Scientist: The target is tRNA (cytidine(56)-2'-O)-methyltransferase.

Target sequence: MQSHPEVAVLRYGHRPGRDDRMTTHVGLTARALGADRVLFPDNATQAAETVRDITGRFGGPFDVERTTELNATIEDWPGVVVHLTMYGEQLQSVDDEIRTTHREEPVLVVVGGEKVPGDVYEAADWNVGVTNQPHSEVAGLAVFLDRLFDGRELEQGYENAERRVIPEELGKHVVDVEDGDHAEGAAAGDGD

Starting binder: SDYTPEEKKIMHRLMELTIMLYGQFVEADGSGFLRPTMEEFAKEFIFDVNDPYFIKQWNKYVN

Predicted structure:
Amino acid sequence: MQSHPEVAVLRYGHRPGRDDRMTTHVGLTARALGADRVLFPDNATQAAETVRDITGRFGGPFDVERTTELNATIEDWPGVVVHLTMYGEQLQSVDDEIRTTHREEPVLVVVGGEKVPGDVYEAADWNVGVTNQPHSEVAGLAVFLDRLFDGRELEQGYENAERRVIPEELGKHVVDVEDGDHAEGAAAGDGD
Amino acid sequence: SDYTPEEKKIMHRLMELTIMLYGQFVEADGSGFLRPTMEEFAKEFIFDVNDPYFIKQWNKYVN
């Protein structure tokens, strides 16, 4: 989403070996639903490598950063901070205001993988619950981003993609993106 | 039955978006660590593995 103030997603907390899949999904969801970059804790090396590899193969732009300075990033953010937590205000109560604010200010979306300290709640401009029922942090992120961009993120194309997914009625089909070789998703005996 | 109609719509949107995106990620994953079973995925994302809507989305986007 090139014509909007920045949207960045920050993964707060990461335990290698335990959170690898979920942290990776945070990054991949952020990329797929219109965010400009993801910030991971510095120990999330496998997640960062996977998201960068997928960005290279399926296109971008999308930036992946690892940092030891998560709290400073939150405190020094030049726009609004939204912390996604099931204990926050209901999304539908605040999403119009957040969307309006995003017309002029960059948004940092904070997603915790475990209990976050009270300092994060205090630093956030909104603490937002996507629903008051249990759900994964990735599912909450997906719905929040979809609401923030009002569905426009689902129409975006990617630059420099080597492959793309073609939805089908009973499954999915992946094709290589090549000059003039593929009109429809039939792979020409390439092993895909 | 435990959810209001509004809550059910939100839960269905959560399922639809996350499972659709997962289907894209499974195809892209060269290492295999992104490929839990349907049961593992449901547990990890806190979905009911026996919910017909969940199963429908899984079959559509992953299988």

All structures and binding effects here are computed, not measured.

What does the binder mutation L to F at position 34 do?

Colleague: It ranks about the same, so the parent stays. In this loop, leucine only grazes the target's R21, T24, H25 and L28. Phenylalanine rests against the first three, but the closer fit brings no predicted gain.

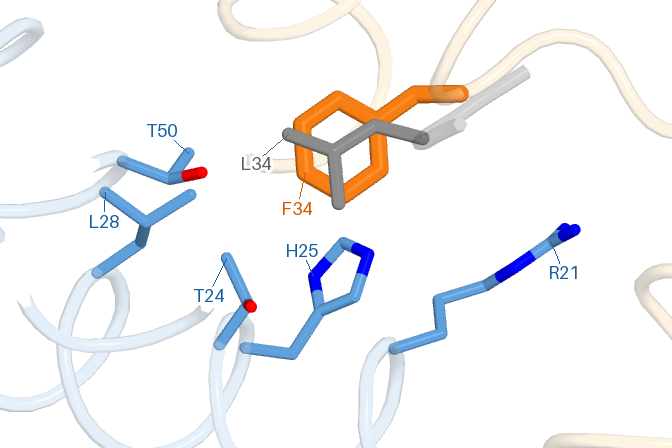
L to F at position 34 near target R21, T24 and H25, with the old side chain gray, the new one orange and target residues blue. Here and below, any dashes link polar atoms that lie close in one sampled model; the discussion ignores those that don't recur across predictions.

Scientist: And F to L at position 25?

Colleague: Predicted binding is essentially unchanged, and F25 stays. This ring in the binder's first helix lies against target H25 and L28. Leucine keeps only the L28 contact, so a smaller hydrophobic group seems adequate.

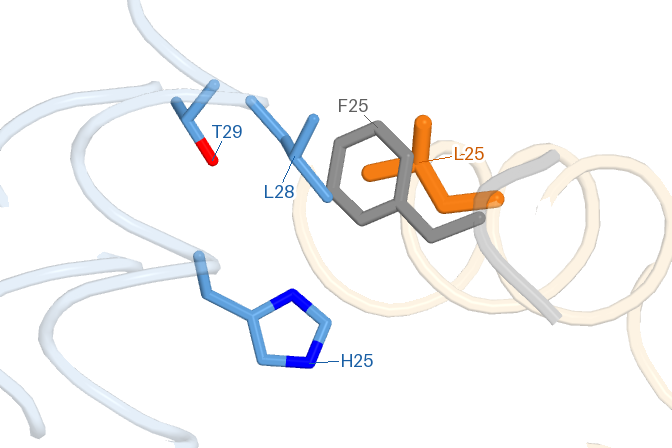
F to L at position 25, beside target H25, L28 and T29.

Scientist: What about F to H at position 33?

Colleague: The calculation has no clear preference, so the parent stands. The loop phenylalanine touches target T24 and Q46, and its backbone hydrogen-bonds to target R21. The variant has no reliable placement, leaving histidine's contacts unknown.

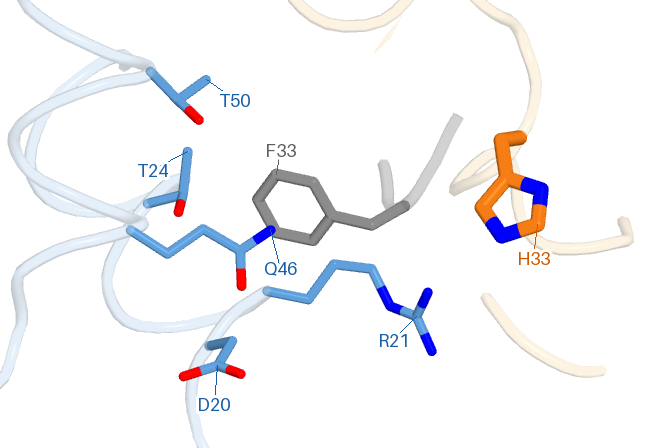
F to H at position 33, overlaid on the parent's pose near target R21, T24 and Q46.

Scientist: Suppose we combine R to F at position 13, E to G at position 27 and I to A at position 46?

Colleague: That ranks worse and is dropped. In the parent, R13 forms a salt bridge with target D146, E27 meets target K172 and V174, and the loop residue I46 sits against target P134 and H135. Losing any of these could matter, and glycine may loosen the first helix, but the variant's pose is too uncertain to tell.

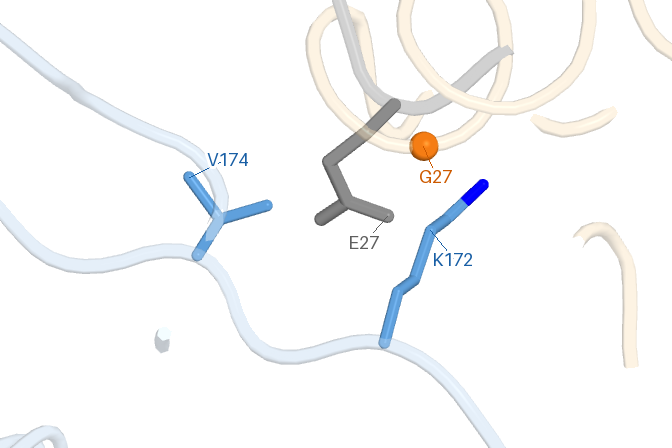
E to G at position 27, overlaid on the parent's pose near target K172 and V174.

Scientist: How about Y to P at position 22, F to S at position 33 and P to Y at position 36?

Colleague: Together they are predicted to weaken binding, so none is kept. Binder Y22 leans on target H25, while binder F33 and P36 both engage target R21. Proline could disrupt the first helix, and serine removes an aromatic surface, though without a dependable pose these remain guesses.

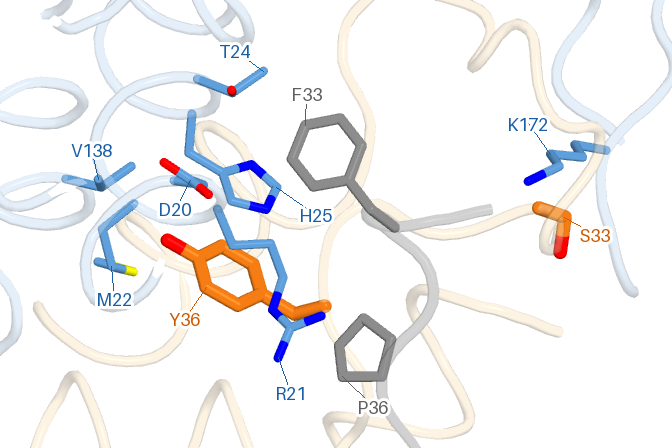
F to S at position 33 and P to Y at position 36, overlaid on the parent's pose near target R21, T24 and H25.

Scientist: And L to R at position 21, E to Y at position 27 and F to H at position 33?

Colleague: This round is disfavored by the calculation, and the parent remains. Binder L21, in the first helix, occupies a largely nonpolar patch of target T29, A32 and L33, where a charge would probably fit poorly. Histidine at 33 is neutral alone, which casts suspicion on the other two mutations, but the variant cannot be placed with confidence.

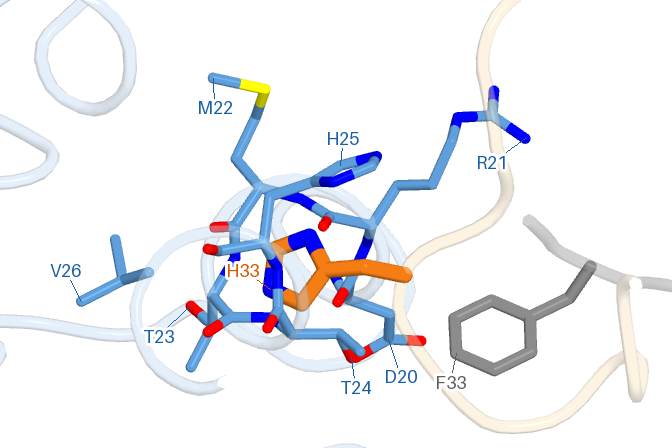
F to H at position 33, overlaid on the parent's pose near target D20, R21 and T24.

Scientist: What does R to K at position 13 give?

Colleague: It ranks level with the parent and is not adopted. Lysine retains the positive charge that pairs with target D146, although the uncertain pose cannot show whether the salt bridge survives.

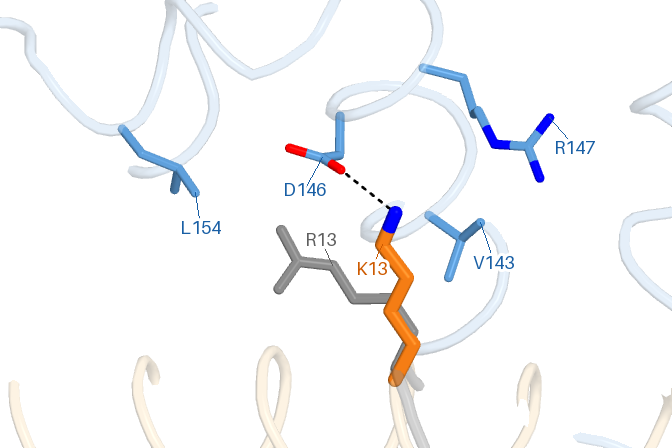
R to K at position 13, near target V143, D146 and R147.

Scientist: And P to M at position 36?

Colleague: It is predicted to bind far better and becomes the parent. Both residues contact target R21, but the surroundings shift. Binder F25 reaches target T29, the backbone of binder D29 hydrogen-bonds to target R57, and binder F45 forms a backbone-to-backbone hydrogen bond with target S136. Binder E44 loses its packing and salt bridge with target R21. Replacing rigid proline may let the loop and its neighbors settle more closely.

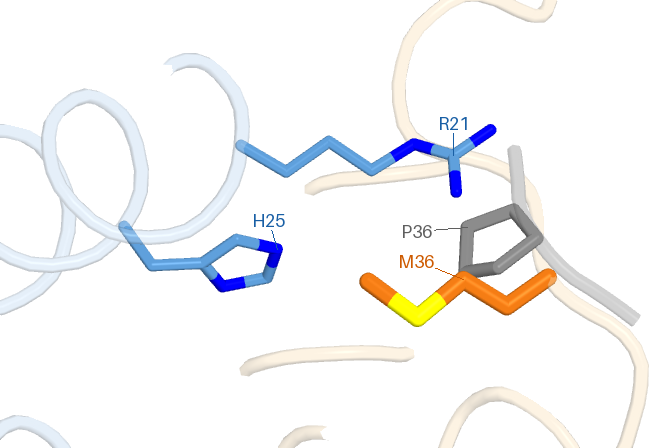
P to M at position 36, beside target R21 and H25.

Scientist: What about L to T at position 21, G to W at position 23 and K to W at position 60?

Colleague: The combination is predicted to impair binding severely and is discarded. Binder L21 contacts target L33, whereas the shorter, more polar threonine has no lasting partner. Binder G23 and K60 only brush the target, and neither tryptophan finds a stable contact. Lost hydrophobic packing is a plausible cause, though no mutation is isolated.

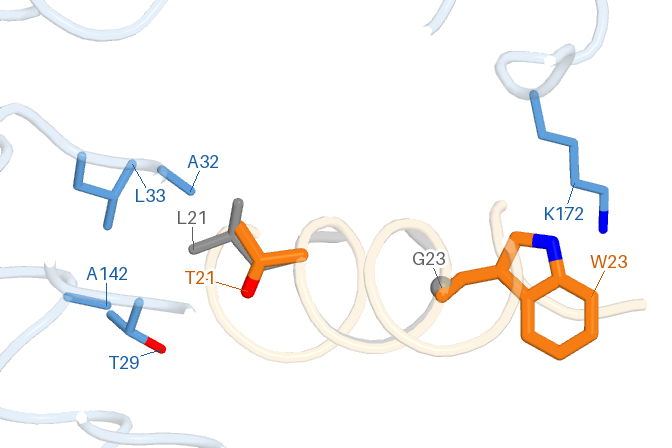
L to T at position 21 and G to W at position 23, with target T29, A32, L33 and K172.

Scientist: How do D to N at position 2, Y to H at position 22 and G to K at position 30 fare?

Colleague: They are predicted to improve binding, and all three carry forward. Binder H22 hydrogen-bonds to target H25, where tyrosine simply packed. In the loop, binder K30 adds a contact with target R57, despite their like charges, while binder D29 loses its hydrogen bond to that arginine. Position 2 has no persistent contact either way. The new bond at 22 may help, but the credit belongs to the set.

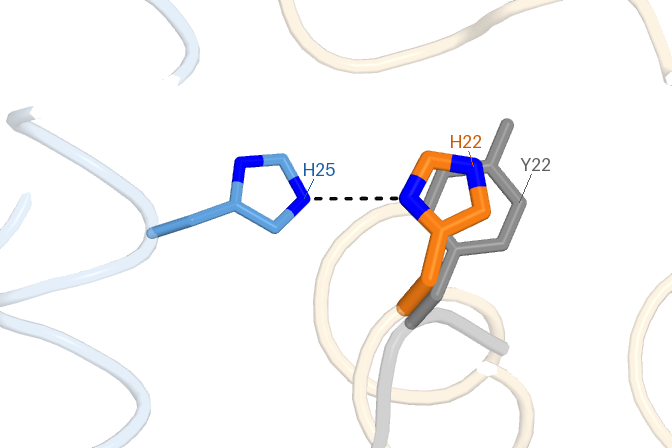
Y to H at position 22, beside target H25.

Scientist: And R to K at position 13 on this parent?

Colleague: Again the ranking hardly moves, so arginine stays. This time lysine is modelled keeping the salt bridge to target D146, suggesting that either positive side chain serves.

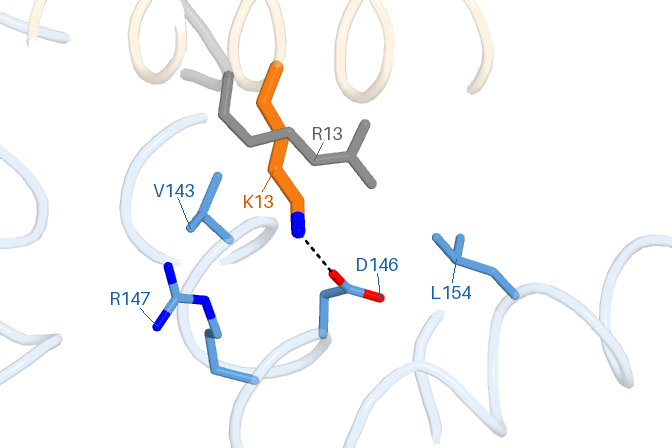
R to K at position 13, with target D146 and nearby V143, R147 and L154.

Scientist: What happens with F to Y at position 25?

Colleague: It ranks far worse, and phenylalanine is retained. Binder F25 now nestles among target H25, L28, T29 and A32. Tyrosine hydrogen-bonds to the backbone of target L28 but packs against that residue alone. Since leucine was tolerated earlier with similarly reduced packing, the trouble may lie in accommodating the hydroxyl's extra length and polarity.

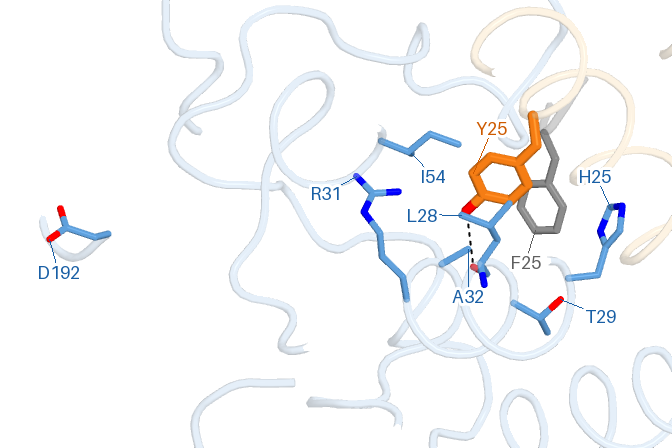
F to Y at position 25, among target H25, L28, T29 and A32.

Scientist: And L to M at position 14?

Colleague: This is predicted to strengthen binding, giving a new parent. Methionine keeps leucine's contacts with target H135, A139 and V143 and adds V130. Along the same helix, binder I10 gains target T131, and binder R13 and L17 gain target V143. The longer, flexible chain probably fills this mostly hydrophobic patch better.

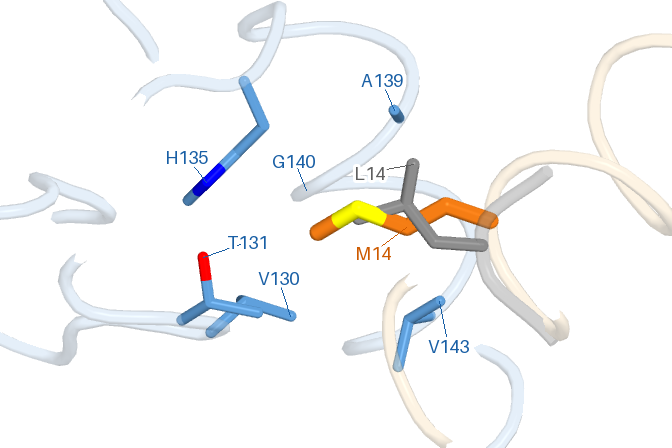
L to M at position 14, among target V130, H135, A139 and V143.

Scientist: What about H to Q at position 22?

Colleague: It is predicted to bind about as well, and histidine stays. Glutamine also hydrogen-bonds to target H25, so the ring seems dispensable when that bond is preserved.

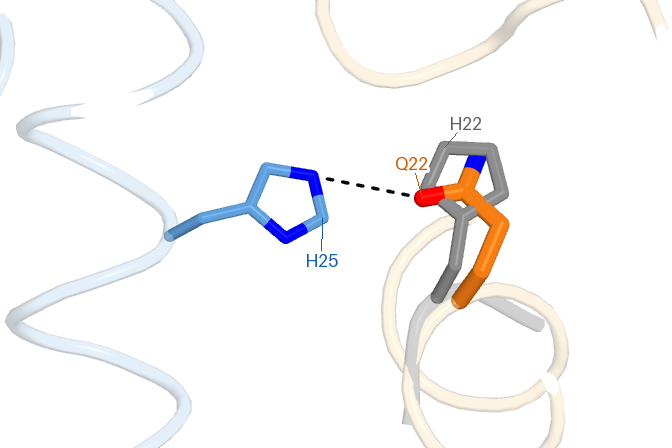
H to Q at position 22, beside target H25.

Scientist: And F to W at position 25, E to P at position 40 and F to E at position 47?

Colleague: The calculation strongly disfavors them, and the parent is kept. Tryptophan may crowd the site around target L28. Proline removes binder E40's salt bridge to target R21 and may distort the second helix. Binder F47 only skims target A139 but might support the fold. No trustworthy pose emerges to distinguish these explanations.

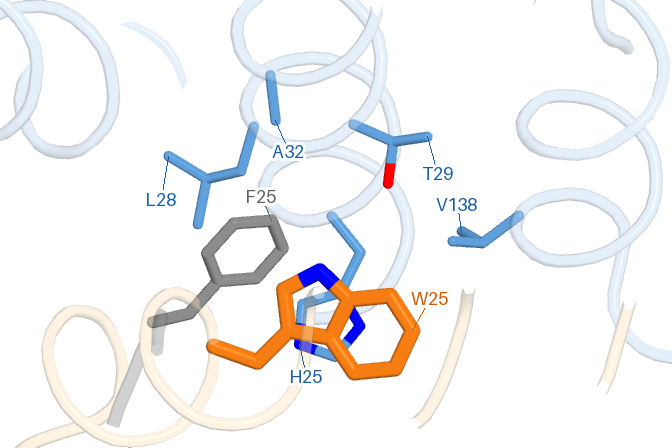
F to W at position 25, near target H25, L28, T29 and A32.

Scientist: Which design comes out best overall?

Colleague: The one carrying D to N at position 2, L to M at position 14, Y to H at position 22, G to K at position 30 and P to M at position 36. It ranks far better than the start, with a confidently predicted interface.

Final binder: SNYTPEEKKIMHRMMELTIMLHGQFVEADKSGFLRMTMEEFAKEFIFDVNDPYFIKQWNKYVN

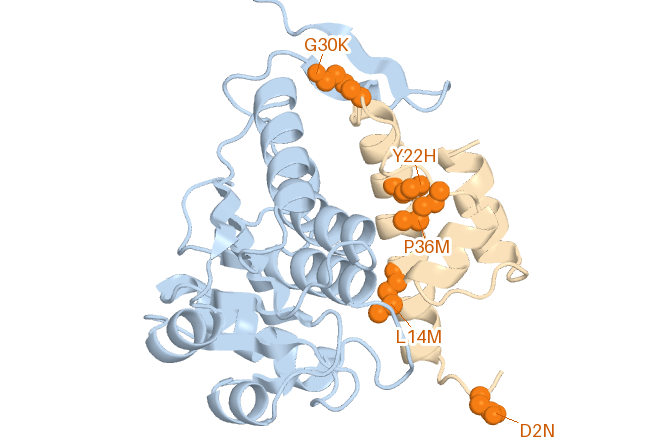
The whole final complex, with the target pale blue, the binder pale orange and side chains that differ from the start as orange spheres.

Scientist: So what does this target want from a binder?

Colleague: The predictions favor a first helix with a hydrophobic face: methionine at 14 against target V130 and V143, leucine at 17 and 21, and phenylalanine at 25 beside target L28. Around that face, they favor a positive charge at 13 for target D146 and a hydrogen-bonding residue at 22 for target H25. Beyond the helix, methionine is much preferred to proline at 36. Binder F33, M36 and E40 gather around target R21, while binder F45 and I46 supply nonpolar contacts near target V138 and P134.

The predictions argue against tyrosine at 25, despite its added hydrogen bond. Tryptophan there, polar or charged residues at 21 and prolines within helices also look risky, though that evidence comes only from combined mutations.